# Reading a Nanobody Interface, Mutation by Mutation

The target is the 50S ribosomal protein L7ae-like protein from Clostridia, and the binder is a nanobody.

Target sequence: MLFYNSLQRRVLMKLEELAKVQITVGTKSLMRRLNADEVQEVFLADDADLYLKQKVTTLCDERNVPVNKVRSMQELGQACGVKVDTAAVGVLK

Starting nanobody sequence: QVQLVESGGGLVQTGGSLRLSCAASGRTFSDYDMGWFRQAPGKEREFVSSIWTDAGIAFYANSVKGRFTISRDNAKNTVYLQMNSLKAEDTAVYYCAAGDAYTLFWRQPEQYAYWGQGTQVTVSS

Computed backbone of the complex, before any changes:
């Protein structure tokens, strides 16, 4: 069992592990799931649109959901097995 | 390795303003997420604000939202904390911190690898 508190570090997922877990792909679905408290961790592409990054990070901060920064949307899309650039991915609880 | 030096602290009256600066030396300042933390005597170091490598992504403790603004100038390797409407509760030593691209819990001081020596801010009535 993982504890979350101000003093405890979480062991977070590596990008290549996304293929082994339930995820939601795309910003609209991610925002809905974050609001429903269904997201464990977010992967966010650093080259994504600034407005999109602001929306996602603001909600993650409010929900205490960690964010892994990924170098590019291309890299994140490939890790999820999709053939399109992907700005944000949520790992579901 | 990065070295951080804070400046701009001092004594100010309630309702006043101060601007803290944190000058970074070393390479690749633009690759670091930056943060401000503070510590009052007898208390744990607490999160104040942070700003990601992308200057448009910033976070604030609830106690300072609307009063403090973090910004960064990558050309000058400097991060700033503009503190307005200061209160007695803001009295503390303020620390600048730098984390790499994997500062996943930006509110936690243990996530930051590099720290400045701190600058004292004292708010008197």
């Amino acid at each position: 069992m993982l504890f979350y508190n101000s003093l405890q570090r979480r062991v977070l997922m590596k990008l290549e592990e996304l293929a082994k877990v339930q995820i939601t792909v795309g910003t609209k679905s991610l925002m809905r799931r974050l609001n429903a408290d269904e997201v464990q961790e977010v992967f966010l592409a650093d080259d994504a649109d600034l407005y999109l990054k602001q929306k996602v990070t603001t909600l993650c901060d409010e929900r205490n959901v960690p964010v892994n920064k990924v170098r590019s949307m291309q890299e994140l899309g490939q890790a999820c097995g999709v053939k399109v650039d992907t700005a944000a991915v949520g790992v579901l609880k | 390795q990065v070295q951080l030096v804070e400046s701009g602290g001092g004594l100010v009256q309630t309702g006043g303003s101060l601007r803290l600066s944190c000058a970074a030396s070393g390479r690749t300042f633009s690759d670091y997420d930056m943060g401000w933390f503070r510590q009052a005597p007898g208390k744990e170091r607490e999160f104040v604000s942070s700003i990601w490598t992308d200057a448009g992504i910033a976070f604030y403790a609830n106690s300072v939202k609307g009063r403090f603004t973090i910004s960064r100038d990558n050309a000058k390797n400097t991060v700033y904390l503009q503190m307005n409407s200061l209160k007695a509760e803001d009295t503390a030593v303020y620390y600048c911190a730098a984390g790499d691209a994997y500062t996943l819990f930006w509110r936690q001081p243990e996530q930051y690898a590099y720290w400045g020596q701190g600058t004292q801010v004292t708010v008197s009535s």

Every structure here is a computer model, and every effect on binding is a prediction scored from such models, not a laboratory measurement.

## Gly56Arg

The starting design is the first baseline. Residue 56 lies in CDR2, counting straight along the chain shown rather than by an antibody numbering scheme. What happens when this small glycine becomes a long, positively charged arginine?

Predicted affinity is essentially unchanged, so the baseline stays. Gly56 uses its backbone to hydrogen-bond to the target's Gln54, and Arg56 keeps that bond. The new side chain also lies against the target's Leu50, a contact that seems to add little, perhaps because a charged group gains little beside an oily one.

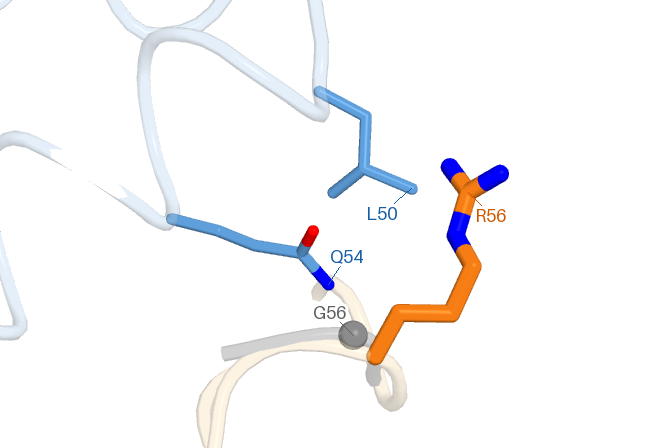
Gly56Arg, with the old side chain in gray, the new one in orange, and the target's Leu50 and Gln54 in blue. Dashes in these pictures mark polar contacts in a single prediction; only those that persist from model to model count as bonds in the text.

## Asp33Glu

Asp33 sits in CDR1. Glutamate carries the same negative charge on a side chain one carbon longer. Does the Asp33Glu mutation matter?

Predicted binding is weaker, and the baseline is kept. The salt bridge with the target's Lys69 survives the change, so the trouble appears elsewhere. The binder's Asp54 loses its salt bridge with the target's Lys53 and ends up near Asp46, another negative charge, while Gly56 loses its backbone hydrogen bond to Gln54. Phe105 does gain packing on Leu12. One inference is that the extra length disturbs the fit of the neighbouring loop.

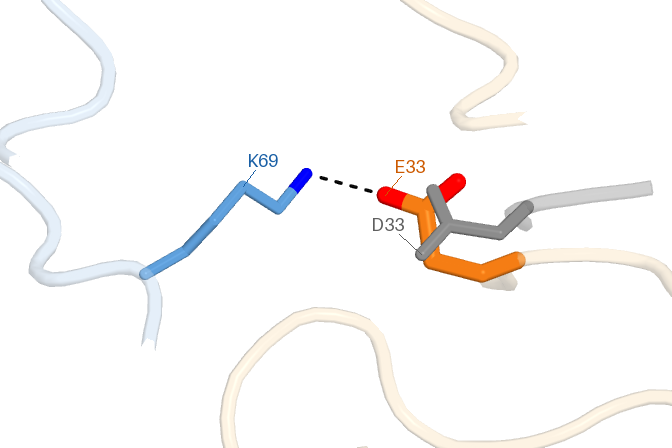
Asp33Glu, shown beside the target's Lys69.

## Asp33Thr

What if the same CDR1 position loses its charge altogether, through Asp33Thr?

Predicted affinity is far lower, and the baseline does not move. Asp33 forms a salt bridge with the target's Lys69; for the mutant, the model finds no placement it can trust, so no new contacts can be read. Threonine is polar but uncharged, so it cannot replace that salt bridge, which is a likely part of the loss.

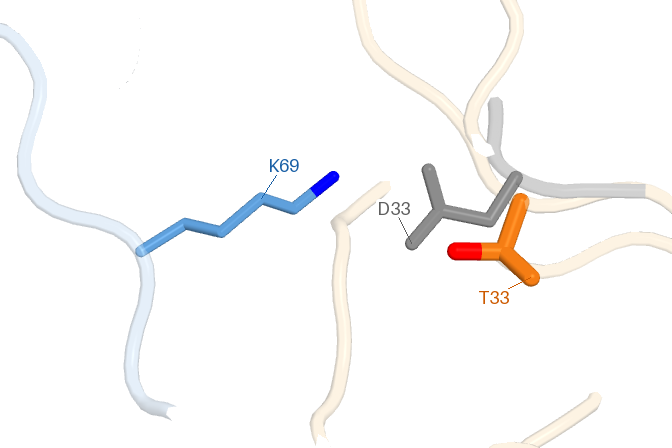
Asp33Thr, laid onto the earlier design's pose, with the target's Lys69.

## Tyr102Glu and Trp106Asn

Two CDR3 residues now change together: Tyr102Glu swaps an aromatic ring for a negative charge, and Trp106Asn swaps a large aromatic side chain for a small polar one. How does the double mutant fare?

Its predicted binding is much weaker, so the baseline remains. Tyr102 has only marginal contact with the target's Asn68 and Lys69, whereas Trp106 hydrogen-bonds to Asp61 and packs against Asp61 and Val67. The mutant has no dependable modelled pose. Asparagine is too small to cover the surface that tryptophan covers, which may contribute, but the pair was not separated and neither mutation can be blamed alone.

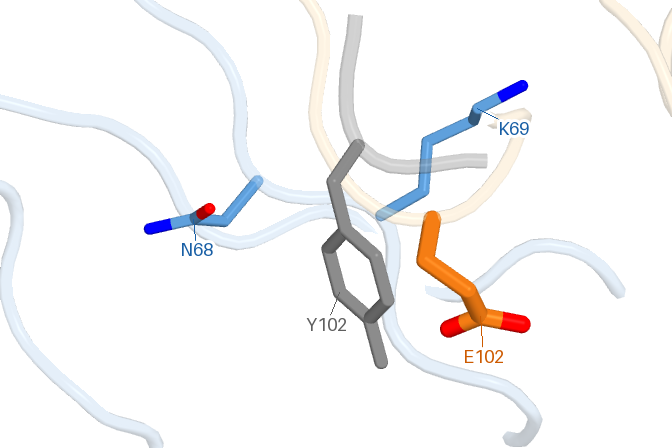
Tyr102Glu, laid onto the earlier design's pose, near the target's Asn68 and Lys69.

## Gly56Pro

Back in CDR2, what does Gly56Pro do, replacing the most flexible residue with the most rigid?

Predicted affinity drops sharply, and the baseline stands. Gly56 reaches the target's Gln54 through its backbone, and the mutant's modelled position is too uncertain to show whether anything replaces that bond. Because proline's side chain closes back onto its own backbone, it plausibly interferes with a contact the backbone has to make.

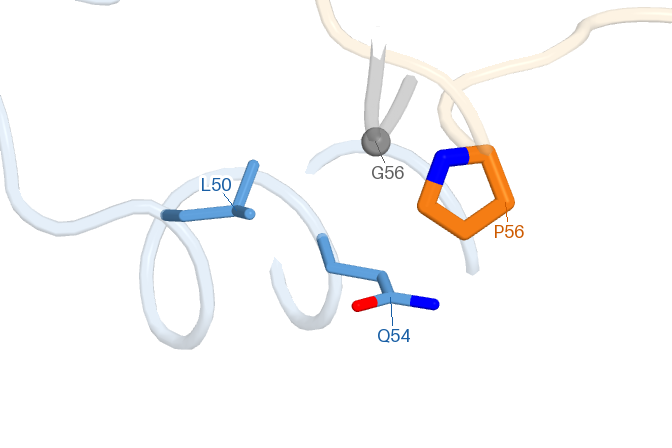
Gly56Pro, with the target's Leu50 and Gln54.

## Leu104Phe

Leu104 is an oily residue in CDR3. Does the larger, aromatic side chain of Leu104Phe help or hurt?

Predicted binding is stronger, and this mutant becomes the new baseline. Leu104 packs on the target's Leu12. Phe104 keeps that packing and adds a hydrogen bond between its own backbone and the backbone of Val67. The larger ring may settle the loop closer to the target, though that is an inference.

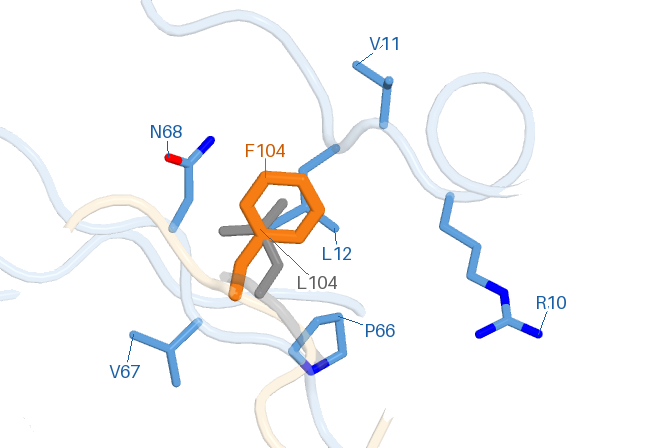
Leu104Phe, among the target's Arg10, Val11, Leu12, Pro66, Val67 and Asn68.

## Tyr102Arg

With Phe104 in place, Tyr102 in CDR3 is changed again, this time to a long, positively charged side chain. What does Tyr102Arg do?

Predicted affinity is higher, and the baseline now carries Arg102 as well as Phe104. The contacts do not explain why. Tyr102 packs on the target's Lys69, while Arg102 only grazes Asn68 and Lys69. Since Lys69 is itself positive, charge attraction to it cannot be the reason either.

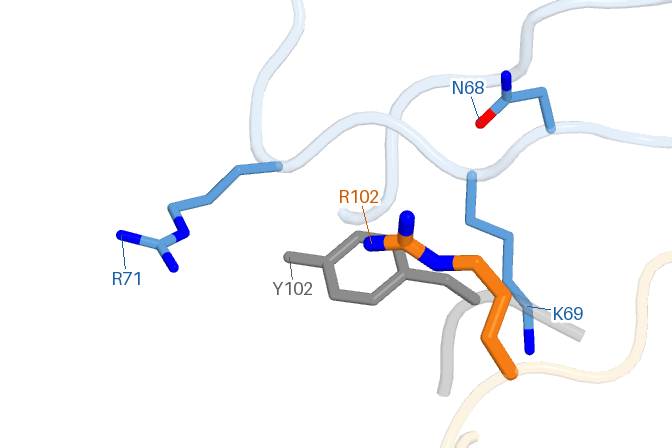
Tyr102Arg, with the target's Asn68, Lys69 and Arg71.

## Ile57Gln

Ile57 is an oily, branched residue in CDR2. Can a polar side chain of similar length stand in for it, as in Ile57Gln?

Predicted binding is far weaker, and the baseline is unchanged. Ile57 packs on the target's Leu50, Lys53, Gln54 and Thr57, and the mutant yields no pose firm enough to interpret. Glutamine's polar end is probably a poor substitute for an oily side chain that works by packing.

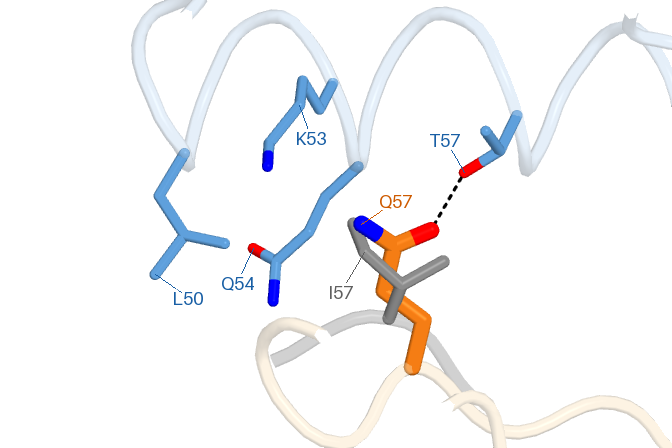
Ile57Gln, with the target's Leu50, Lys53, Gln54 and Thr57.

## Asp33Phe and Gln108Tyr

Here two aromatic residues arrive at once: Asp33Phe in CDR1 and Gln108Tyr in CDR3. Does the added ring surface pay off?

It does not in the model: predicted affinity is far lower, and the baseline holds. Asp33 makes the salt bridge with the target's Lys69, while Gln108 has no steady partner on the target. Neither new residue can be placed reliably. Losing the negative charge opposite Lys69 fits the result, as it did for Asp33Thr, but this pair alone cannot rule out harm from Tyr108.

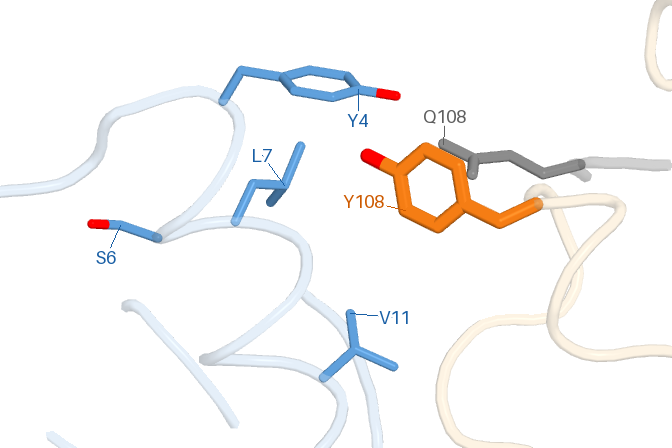
Gln108Tyr, with the target's Tyr4, Ser6, Leu7 and Val11.

## Phe104Lys

Position 104 now holds phenylalanine. What if Phe104Lys replaces that ring with a flexible, positively charged chain?

Predicted binding is about the same, so the baseline stays put. Phe104 packs on the target's Leu12 and Asn68 and shares a backbone-to-backbone hydrogen bond with Val67. Lys104 keeps the packing but gives up the Val67 bond for a hydrogen bond to Asn68. One polar contact seems to offset the other, and lysine's long carbon chain can still lie against Leu12.

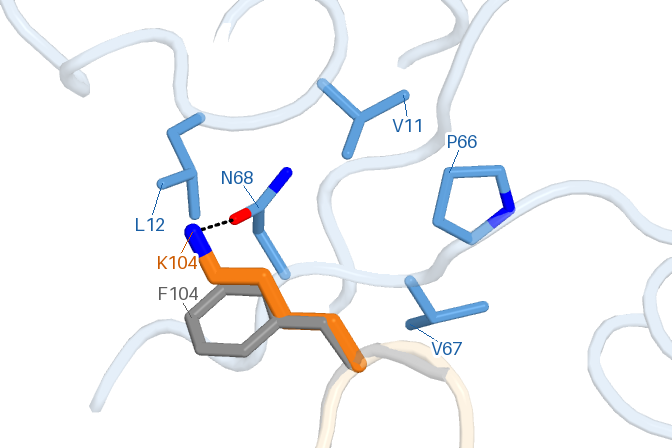
Phe104Lys, with the target's Val11, Leu12, Pro66, Val67 and Asn68.

## Asp33Phe and Phe104Tyr

Asp33Phe returns, now paired with Phe104Tyr, which adds just a hydroxyl group to the ring in CDR3. Does the new partner change the picture?

Predicted affinity is again far lower, and the baseline survives. The salt bridge between Asp33 and the target's Lys69 and the contacts of Phe104 with Leu12, Val67 and Asn68 can no longer be traced, because the modelled pose is unreliable. An oily ring cannot pair with Lys69 as a negative charge does, which makes Asp33Phe the natural suspect, though this mutant does not prove it.

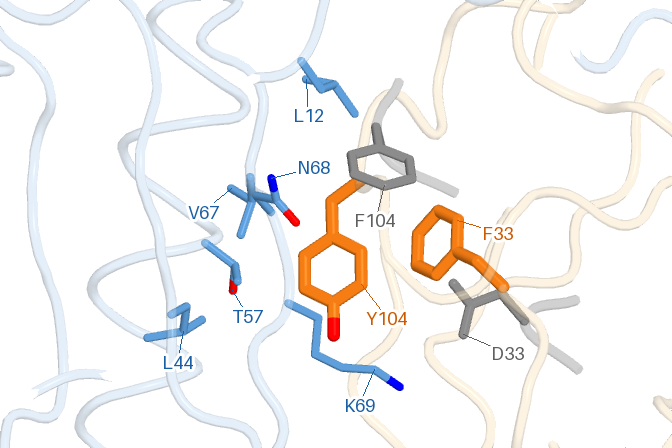
Asp33Phe and Phe104Tyr, with the target's Leu12, Leu44, Thr57, Val67, Asn68 and Lys69.

## Ile57Met and Phe105Lys

Ile57Met trades one oily CDR2 side chain for a longer, more flexible one, while Phe105Lys replaces a CDR3 ring with a positive charge. What becomes of the interface?

Predicted binding is much weaker, and the baseline is retained. Met57 touches the same target residues as Ile57: Leu50, Lys53, Gln54 and Thr57. Phe105 packs on Leu12 and Pro66; Lys105 packs on Leu12 and Asn68 and forms a salt bridge with Glu41. Yet the whole binder shifts. Trp52 loses its packing on Thr57 and Val67, Phe59 loses Asp61, and Asp33 ends up near the like-charged Asp46. New polar contacts, Thr53 with Asp46 and Arg102 with Glu16, apparently do not compensate. The two mutations remain unseparated.

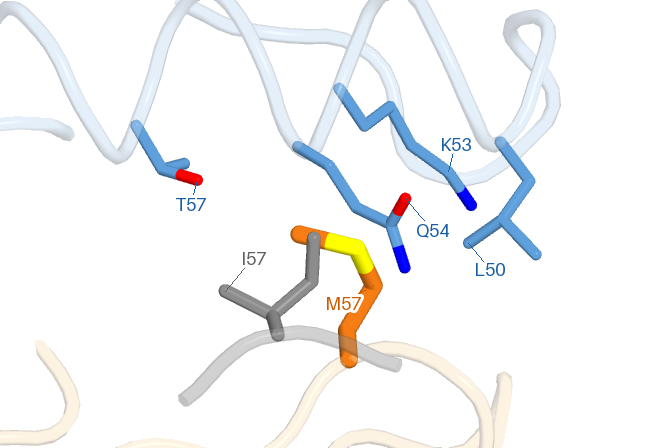
Ile57Met, with the target's Leu50, Lys53, Gln54 and Thr57.

## Gly56Thr

Gly56 has already been tried as arginine and proline. What about a small, branched, polar residue, Gly56Thr?

Predicted affinity is far lower, so glycine stays in the baseline. The contacts offer no explanation: Thr56 keeps the backbone hydrogen bond to the target's Gln54 and adds packing on Leu50, just as Arg56 does in the starting design, where the predicted effect is neutral.

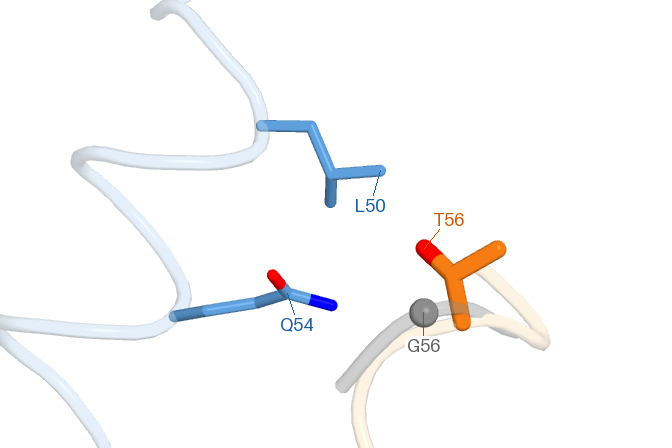
Gly56Thr, with the target's Leu50 and Gln54.

## Phe104Tyr

Phe104Tyr has appeared only alongside another mutation. What does it do by itself?

Predicted binding barely changes, and the baseline remains. Tyr104 keeps the backbone-to-backbone hydrogen bond with the target's Val67 and the packing on Asn68, though the contact with Leu12 drops out. The two aromatic rings are so similar that a near-tie is unsurprising. It also strengthens the case that Asp33Phe drives the predicted loss in the earlier pair.

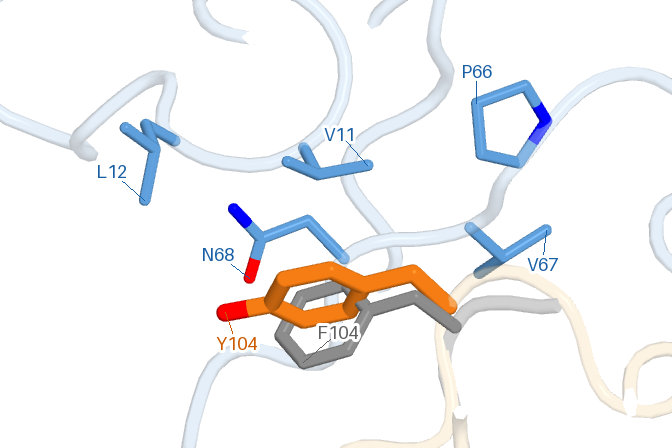
Phe104Tyr, with the target's Val11, Leu12, Pro66, Val67 and Asn68.

## Asp54Leu

Asp54 is a negatively charged CDR2 residue. How does the interface respond to Asp54Leu, an oily side chain of similar size?

Predicted affinity falls a long way, and the baseline is not replaced. Asp54 forms a salt bridge with the target's Lys53, and the model cannot position the mutant with any assurance. Leucine has no charge to offer Lys53, a probable reason for the loss.

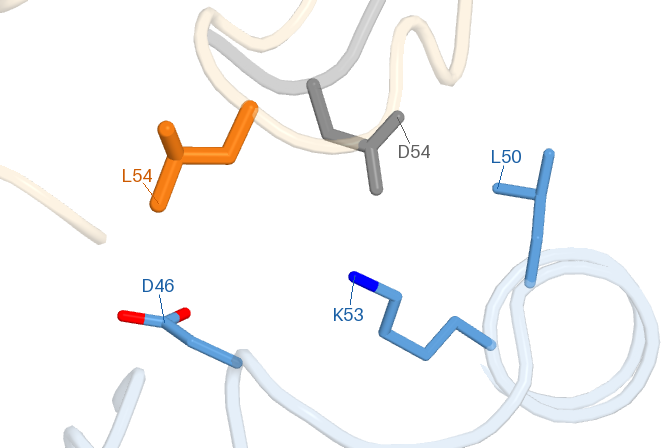
Asp54Leu, laid onto the earlier design's pose, with the target's Asp46, Leu50 and Lys53.

## Phe104Leu and Gln108Glu

Phe104Leu restores the original residue at position 104, and Gln108Glu adds a negative charge further along CDR3. Where does the combination land?

Predicted binding is level with the baseline, which stays. Leu104 gives up the backbone hydrogen bond with the target's Val67 but packs on Leu12, Val67 and Asn68. Gln108 has no lasting contact, whereas Glu108 forms a salt bridge with Arg10. That new charge pair may make up for losing the ring, but neither mutation is tested alone against this baseline.

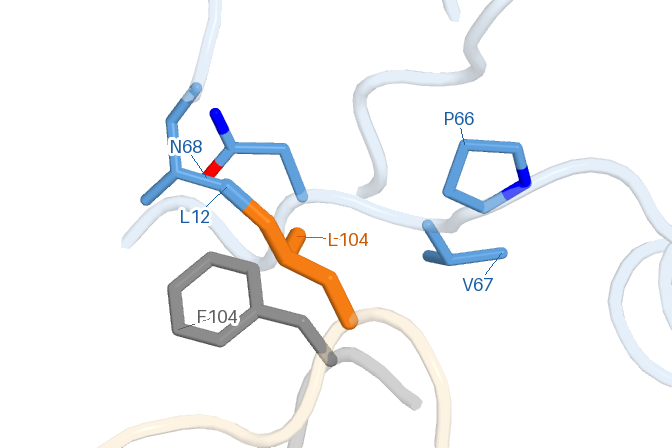
Phe104Leu, with the target's Leu12, Pro66, Val67 and Asn68.

## Ile57Leu

Leucine has the same atoms as isoleucine, branched at a different point. Is Ile57Leu a harmless swap in CDR2?

Not according to the model: predicted binding is far weaker, and the baseline keeps Ile57. The packing of Ile57 on the target's Leu50, Lys53, Gln54 and Thr57 has no trustworthy counterpart in the mutant. Since leucine is just as oily and just as large, side-chain shape probably matters here too.

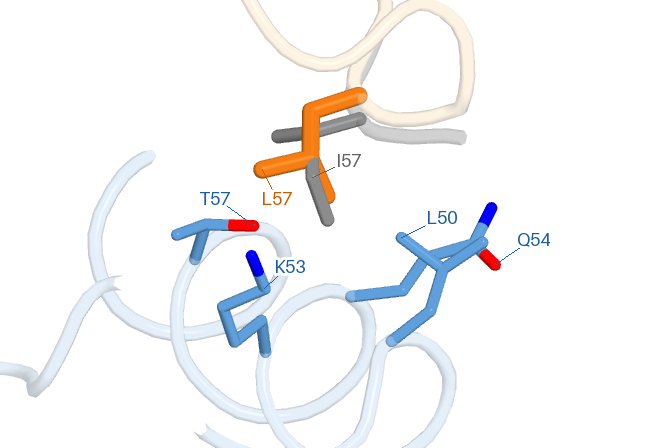
Ile57Leu, with the target's Leu50, Lys53, Gln54 and Thr57.

## Phe104Tyr and Phe105Arg

Phe104Tyr comes back, joined by Phe105Arg, which replaces a neighbouring CDR3 ring with a long positive charge. What does the pair do?

Predicted affinity is higher, and this double mutant becomes the baseline. Tyr104 holds the contacts of Phe104: packing on the target's Leu12 and Asn68, and the backbone-to-backbone bond with Val67. Phe105 packs on Leu12 and Pro66; Arg105 keeps only Pro66 and sits near Arg10, a like charge that should be unfavourable. The contacts therefore do not explain the gain. As Phe104Tyr alone is neutral, the improvement points to Arg105 or to the two working together.

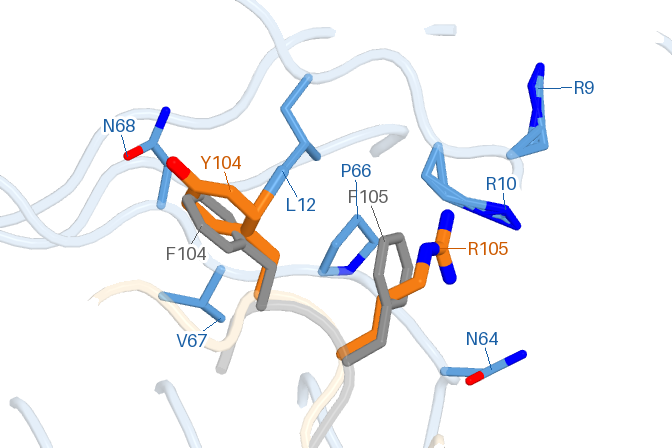
Phe104Tyr and Phe105Arg, with the target's Arg9, Arg10, Leu12, Asn64, Pro66, Val67 and Asn68.

## Trp52Asp and Tyr104Leu

Trp52Asp puts a small negative charge in place of a large CDR2 ring system, and Tyr104Leu removes the ring at 104. Can the interface absorb both?

Predicted binding is far weaker, and the baseline is left as it was. Trp52 packs on the target's Thr57, Val67 and Lys69; Tyr104 contacts Leu12, Val67 and Asn68. The mutant's pose is too doubtful to show what remains. Aspartate is much too small to fill tryptophan's place, a likely factor, but the two effects are not separated.

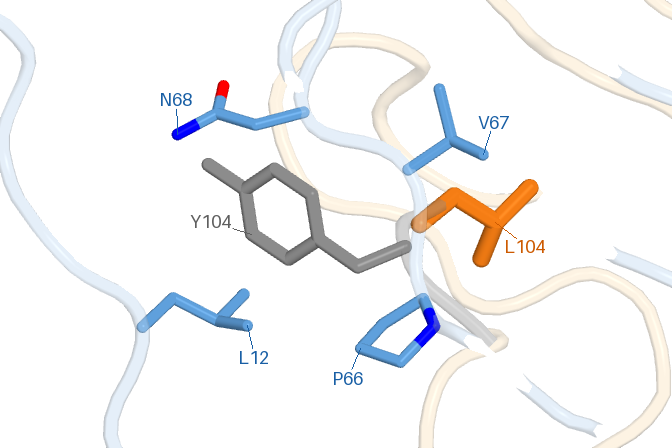
Tyr104Leu, laid onto the earlier design's pose, with the target's Leu12, Pro66, Val67 and Asn68.

## The best design

The overall best is the last baseline, which differs from the start by Tyr102Arg, Leu104Tyr and Phe105Arg. Its predicted affinity is far higher than that of the starting design.

Final nanobody sequence: QVQLVESGGGLVQTGGSLRLSCAASGRTFSDYDMGWFRQAPGKEREFVSSIWTDAGIAFYANSVKGRFTISRDNAKNTVYLQMNSLKAEDTAVYYCAAGDARTYRWRQPEQYAYWGQGTQVTVSS

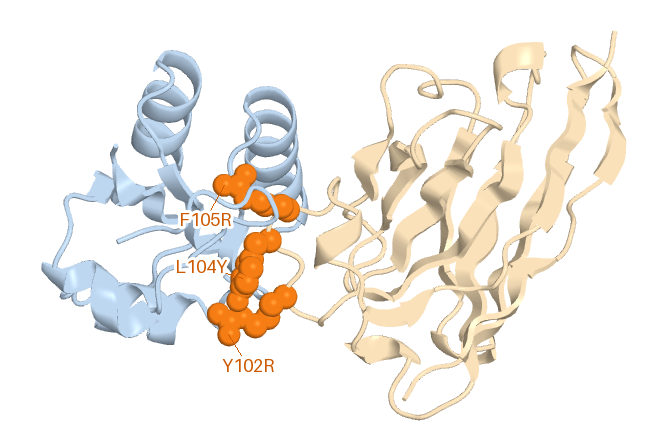
The whole final complex, with the target in pale blue, the binder in pale orange, and the side chains that differ from the start as orange spheres.

## What this target wants from a binder

The predictions favor negative charges facing the target's two lysines: Asp33 opposite Lys69 and Asp54 opposite Lys53. Length matters as well as charge at 33, where even glutamate is predicted to be weaker. Uncharged replacements are best avoided at both positions.

At position 57, they favor isoleucine against Leu50, Lys53, Gln54 and Thr57. Glutamine and leucine each fare far worse alone; methionine does so only alongside Phe105Lys, so its own effect is unknown. At 56, glycine is the safe choice: arginine is neutral in the starting design, while proline and threonine are predicted to be much weaker.

Large aromatic residues at 52 and 106 cover Val67 and its neighbours. Small polar or charged replacements look risky there, but each was tried only with a second mutation, so this lesson is tentative.

Position 104 is more forgiving. Phenylalanine improves on the original leucine, and tyrosine and lysine are predicted to match phenylalanine; what they share is contact with Asn68. Arginine is favored over tyrosine at 102, and it may help at 105, where lysine appears only in a much weaker pair. The contacts explain neither arginine preference, so both are better treated as observations about this design than as rules.